# Mutations in a minibinder against a Thoeris anti-defense 2-like protein

The target was a bacterial Thoeris anti-defense 2-like domain-containing protein.

Target sequence: MKEMTFGGALEALKAGKKVARTGWNGKGMYLYLADGKLLTQEIGDGSYPFTDSIVMKTADNRYCIGWLASQTDMLAEDWCIVK

Starting binder: SEDEEKRKLSPQAIKIGLTLLRLLKKNLKEYAKKGDAAMVLFHLRNLALIVGEKGYTKKFDESFDKVEEYAEKKDFKKVEKYVDEMIKILEKAQ

Backbone model:
């Protein structure tokens, strides 16, 4: 996979791609963007709409809605698009 | 058939999964006109939160992967084919 900056990873997320850092060493961790407008259309009930959220699929096979980038993550250049 | 469930989906997950897939199918003509692969992928991302993208049945998992593959290739006829397969599988599980 082609490695990229965090800015490149953000563009991939906004295109619906999955991204991960090579340094996560194939632990099955990746991020994707949950589109808030679409989610509101799909399961909203007329209450508050959803925001966009970055979701992490964790190494122990859970979805964590709301990922917080560390400074190390933001400065990393080992981001790649994953399948 | 031999497409056995590796885990059970709750009735609620099946109902919501069908709603999500049917919305994707409803919008496919628009996405095809615009070449909007990203929107197809966003539908899959939300679907994964409800039913997962792996570990349900072999055919469901393969169809999920095929929708993703063909969305990236902008082959929306194939996207529809495999969306229909996923709908059929969930309808049978109701």
């Amino acid at each position: 996979m082609k490695e990229m900056t965090f800015g490149g990873a953000l563009e991939a997320l906004k295109a619906g791609k999955k991204v991960a850092r090579t340094g996560w060493n194939g632990k099955g961790m990746y991020l994707y963007l949950a589109d808030g407008k679409l989610l509101t259309q799909e399961i909203g009930d007329g209450s508050y709409p959803f925001t966009d959220s970055i979701v992490m699929k964790t190494a122990d096979n859970r979805y964590c809605i709301g990922w917080l980038a560390s400074q190390t993550d933001m400065l990393a250049e080992d981001w790649c698009i994953v399948k | 058939s031999e497409d056995e469930e590796k885990r059970k989906l709750s009735p609620q997950a099946i109902k919501i999964g069908l709603t999500l897939l049917r919305l994707l199918k409803k919008n496919l003509k628009e996405y095809a006109k615009k070449g909007d692969a990203a929107m197809v992928l966003f539908h899959l991302r939300n679907l994964a939160l409800i039913v997962g993208e792996k570990g349900y049945t072999k055919k469901f998992d393969e169809s999920f992967d095929k929708v993703e593959e063909y969305a990236e290739k902008k082959d929306f006829k194939k996207v529809e084919k495999y969306v229909d397969e996923m709908i059929k599988i969930l309808e049978k599980a109701q």

All structures and outcomes described here were predicted by a model, and none was measured.

## Step 1: R45V

Arg45, on binder helix 2, lay against target Lys18 and Tyr32, hydrogen-bonding to Tyr32 and the Gly16 backbone. With valine in its place, predicted affinity fell sharply, and the starting design remained the template for further mutations. The variant could not be placed reliably, perhaps because valine lacked arginine's reach and hydrogen-bonding side chain.

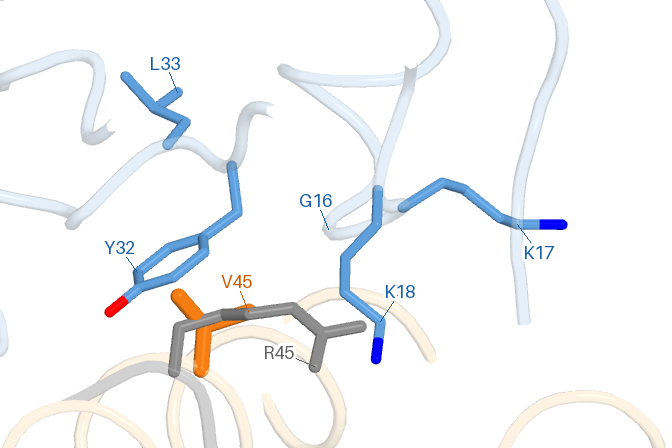
R45V, with the old side chain gray, the new one orange, and target Gly16, Lys18 and Tyr32 blue. Dashes in these pictures mark polar contacts in a single prediction; the description keeps to bonds found in a majority of the models.

## Step 2: R45D

The same arginine, beside target Gly16, Lys18 and Tyr32, became aspartate. Next to the template, this variant was predicted to bind far worse. It had no dependable binding geometry, suggesting that arginine's contacts mattered more than relieving its like-charge pairing with Lys18.

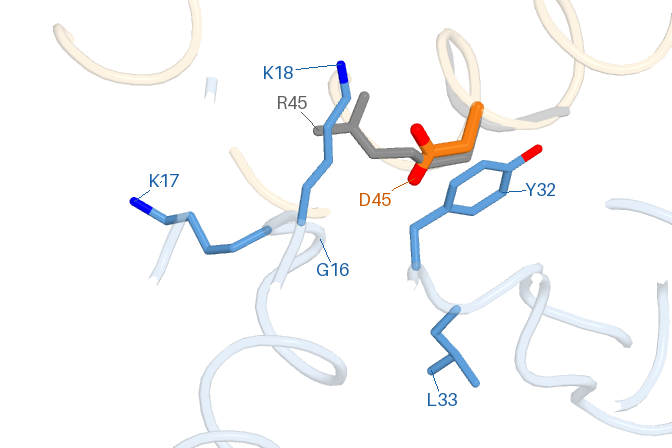
R45D laid onto the template's pose, near target Gly16, Lys18 and Tyr32.

## Step 3: A48V

Binder Ala48, on helix 2, only grazed target Tyr32 and Tyr63. A48V was expected to leave the complex about as stable, and was not kept. Valine did reach Tyr63, but that packing apparently added little.

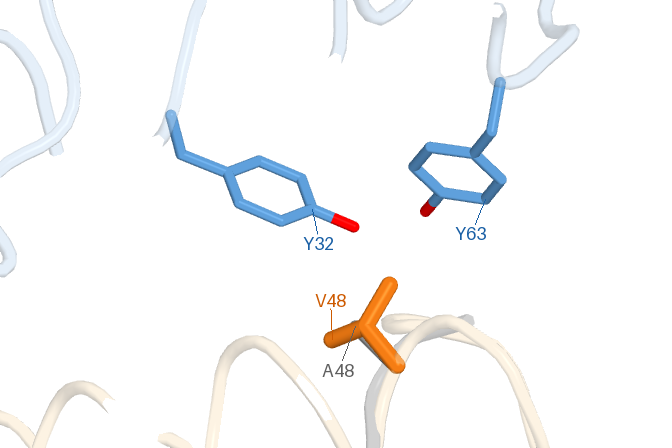
A48V beside target Tyr32 and Tyr63.

## Step 4: L23S

Leu23, on binder helix 1, rested against target Gln41 and Glu42. In the model, L23S seemed to help binding, and the variant became the template. Serine touched and hydrogen-bonded to Glu42, while binder Asn46 stopped packing there. A hydroxyl plausibly suited the carboxylate, at least in this background.

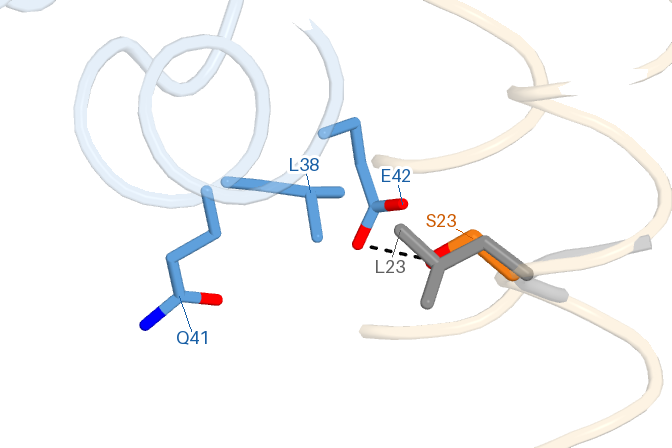
L23S beside target Leu38, Gln41 and Glu42.

## Step 5: I16H

Binder Ile16, on helix 1, just brushed target Ile43. When it became histidine, computed affinity fell. The ring settled against Ile43, so the contacts did not explain the loss.

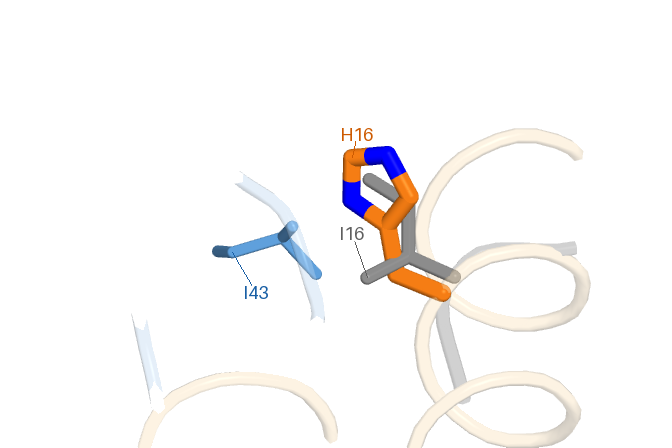
I16H beside target Ile43.

## Step 6: L20E

Glutamate replaced Leu20 of binder helix 1, which had leaned on target Glu42. Compared with the template, predicted binding was much weaker. Glu20 sat against Glu42, and binder Ser23 lost its packing there, although binder Leu49 gained contact with target Tyr32. Repulsion between the carboxylates was the likely cause.

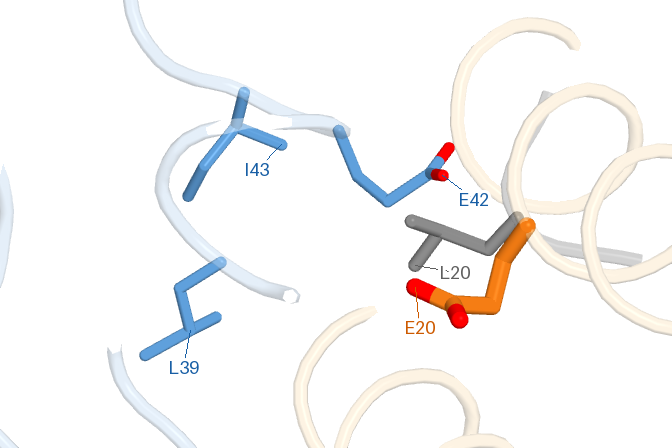
L20E near target Leu39, Glu42 and Ile43.

## Step 7: E72R

Glu72, on binder helix 3, made only glancing contact with target Lys17. E72R was expected to weaken the complex greatly. No trustworthy arrangement emerged, but a positive charge near Lys17 may have turned attraction into repulsion.

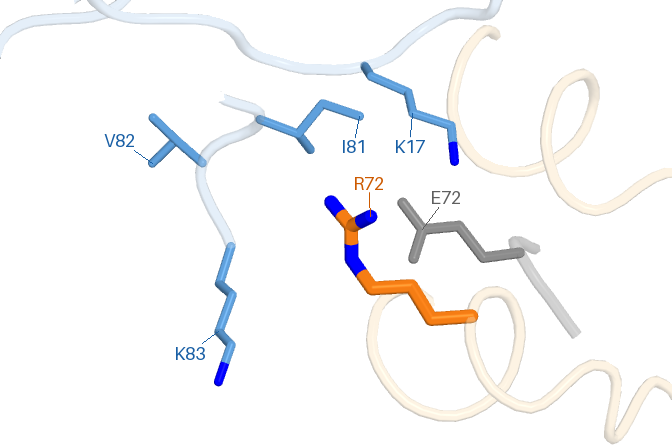
E72R with target Lys17, Ile81, Val82 and Lys83.

## Step 8: L20A

Binder Leu20, still against target Glu42, was trimmed to alanine. This seemed to hurt modelled binding, so the template kept leucine. Alanine still touched Glu42 and binder Ile16 gained contact with target Ile43, but binder Ser23 lost its packing against Glu42. Small residues at both 20 and 23 may have covered this target helix too thinly.

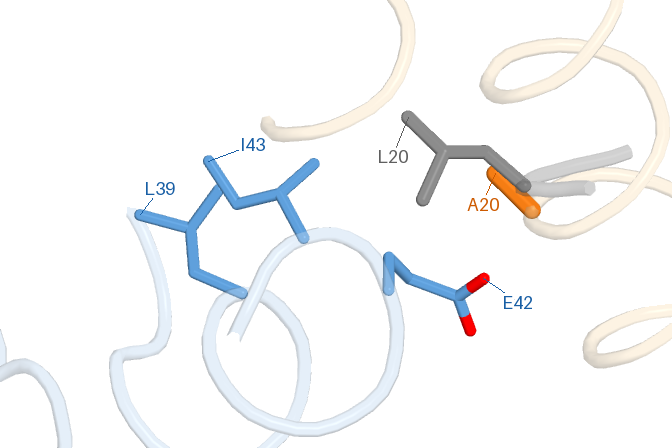
L20A near target Leu39, Glu42 and Ile43.

## Step 9: F42R

Phe42, on binder helix 2, lay across target Lys14, Gly16, Leu33 and Asp35. With F42R, predicted affinity rose, and the mutation joined L23S in the template. Arginine stayed against Lys14 and Asp35, hydrogen-bonding to the former's backbone and forming a salt bridge with the latter. Binder Thr19 also met target Glu42, and binder Asn46 met Asp35. Arginine probably satisfied polar groups that a phenyl ring could only cover.

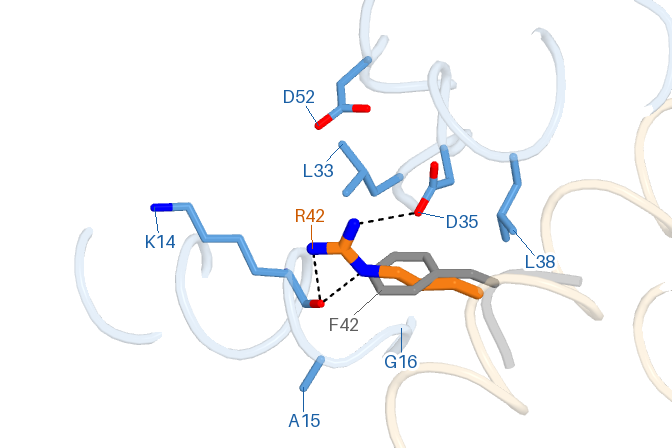
F42R among target Lys14, Gly16, Leu33, Asp35 and Asp52.

## Step 10: I16H/L20A

These mutations replaced binder Ile16, at the edge of target Ile43, and binder Leu20, against target Glu42. The variant was predicted to bind about as well as the template, and was not adopted.

His16 touched Ile43 and hydrogen-bonded to the Glu42 backbone. Binder Arg42 gained a salt bridge to target Asp52, and binder Asn46 gained packing and a hydrogen bond with Glu42. However, binder Ser23 let go of Glu42, and binder Met39 of target Leu38. Gains and losses may have cancelled, although each mutation alone had been unfavorable in the previous template.

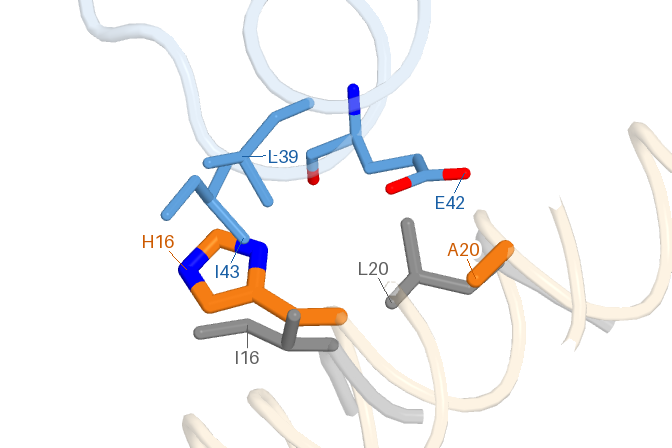
I16H/L20A near target Leu39, Glu42 and Ile43.

## Step 11: L20A/S23L

Binder Leu20 and Ser23 both touched target Glu42, the serine also through a hydrogen bond. L20A/S23L was expected to strengthen the complex, and the variant became the template.

Ala20 kept contact with Glu42, and the restored Leu23 covered target Gln41 and Glu42. Binder Ile16 met target Ile43, while binder Asn46 traded packing against target Asp35 for a hydrogen bond to Glu42. Neither mutation was tested alone in this background, but the pattern suggested that positions 20 and 23 worked best with one large and one small side chain.

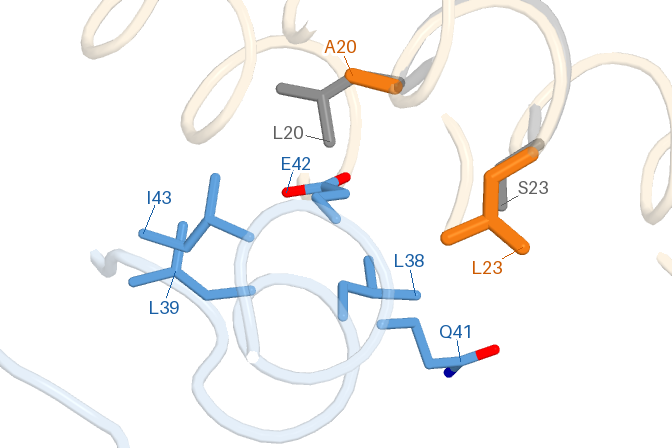
L20A/S23L along target Leu38, Leu39, Gln41, Glu42 and Ile43.

## Step 12: N46L/E53V

Asn46, on binder helix 2, touched target Leu39 and hydrogen-bonded to Glu42 and the Asp35 backbone. Glu53, in a binder loop, formed a salt bridge with target Lys18. In the model, N46L/E53V seemed to hurt binding.

Leu46 contacted target Ala34, Leu38, Leu39 and Glu42, Val53 found no lasting partner, and binder Leu23 lost Glu42. The added hydrophobic packing probably failed to repay the lost polar interactions, though this step could not apportion blame.

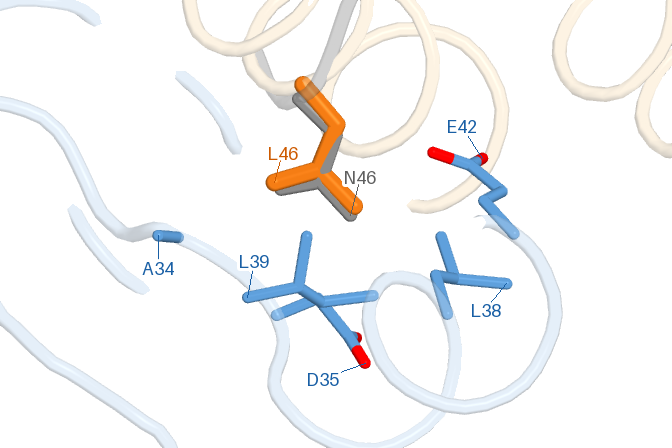
N46L among target Ala34, Asp35, Leu38, Leu39 and Glu42.

## Step 13: D65S

Asp65, on binder helix 3, had paired with target Lys83 in the starting design but had no persistent contact in this template. With D65S, computed affinity held roughly steady, and the template was unchanged. Serine found no steady partner either, suggesting a peripheral position.

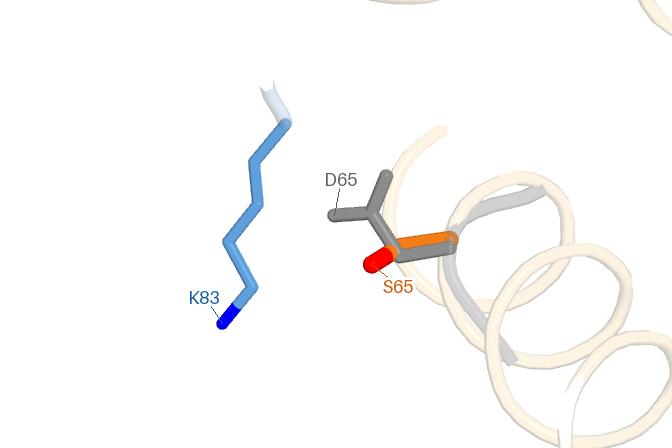
D65S with target Lys83.

## Step 14: I16Y/R45F

Binder Ile16 touched target Ile43, while binder Arg45 lay on target Lys18 and Tyr32 and hydrogen-bonded to the Gly16 backbone. Next to the template, I16Y/R45F was predicted to bind worse.

Both rings retained the packing partners, but the Gly16 hydrogen bond vanished. Binder Ala48, Leu49 and Ile50 gained contacts with target Tyr63, Leu39 and Ile43, respectively, whereas binder Leu41 and Arg42 lost packing against target Lys17 and Lys14. A cost from losing Arg45 would fit the earlier variants, though Tyr16 may have contributed.

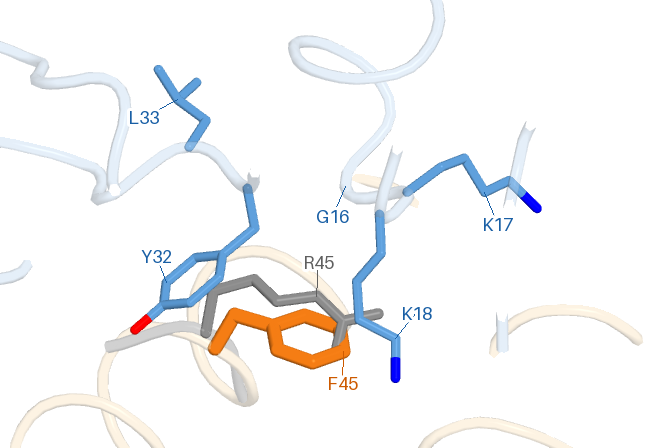
R45F beside target Gly16, Lys18 and Tyr32.

## Step 15: A38E/R42M

Binder Ala38 touched target Ala15, and binder Arg42 held target Asp35 and the Lys14 backbone. A38E/R42M was expected to weaken the complex. Glu38 still touched Ala15, Met42 lay on target Gly16, Leu33 and Asp35, and binder Leu41 lost target Lys17. Losing arginine's salt bridge and hydrogen bond was a plausible cause, but could not be separated from any effect of Glu38.

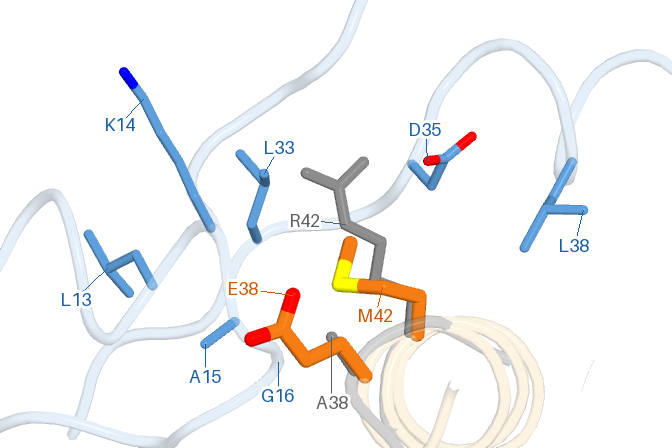
A38E/R42M near target Lys14, Ala15, Gly16, Leu33 and Asp35.

## Step 16: E53A

Binder Glu53, salt-bridged to target Lys18, became alanine. This seemed to matter little for predicted binding, and was not kept. Ala53 only skimmed target Tyr63, so the bridge appeared dispensable. That pointed toward N46L as the liability in step 12, although valine and alanine need not behave alike.

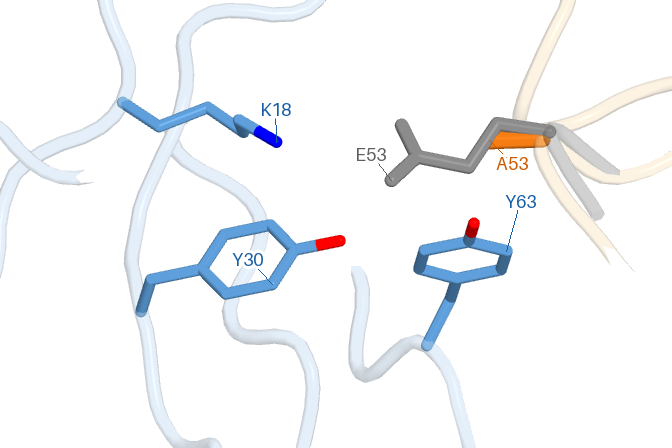
E53A near target Lys18, Tyr30 and Tyr63.

## The L20A/F42R design and what the target wants

The best design was the template from step 11, predicted to bind far better than the start, with a confidently modelled interface. Because position 23 had returned to leucine, it carried only L20A/F42R.

Final binder: SEDEEKRKLSPQAIKIGLTALRLLKKNLKEYAKKGDAAMVLRHLRNLALIVGEKGYTKKFDESFDKVEEYAEKKDFKKVEKYVDEMIKILEKAQ

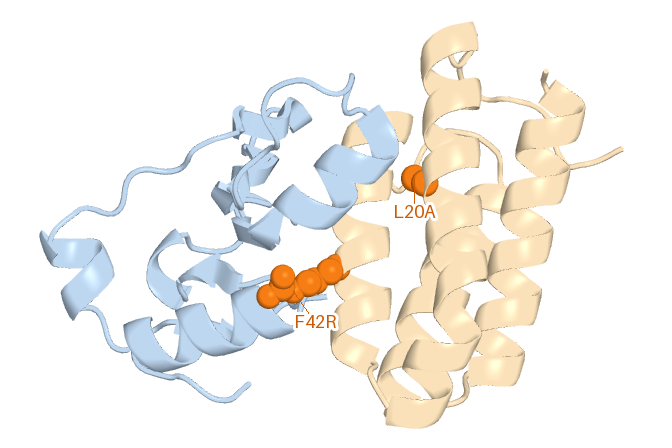
The final complex, with the target pale blue, the binder pale orange, and the L20A/F42R side chains as orange spheres.

The predictions favored polar anchors on binder helix 2: arginine at 42 for target Asp35 and the Lys14 backbone, arginine at 45 for target Gly16 and Tyr32, and probably asparagine at 46 for target Asp35 and Glu42. Around them, binder Met39 and His43 covered target Leu38, and binder Leu49 covered target Tyr32, Val55 and Tyr63, though these were never varied. They also favored retaining binder Glu72, which formed a salt bridge with target Lys17 in the final complex.

On binder helix 1, the preference was for isoleucine at 16 and an uncharged pair of unequal size facing target Glu42, best as Ala20 with Leu23. Binder positions 48, 53 and 65 tolerated the single mutations tried. The predictions argued most strongly against a short side chain at binder position 45, a negative charge at 20 and a positive charge at 72.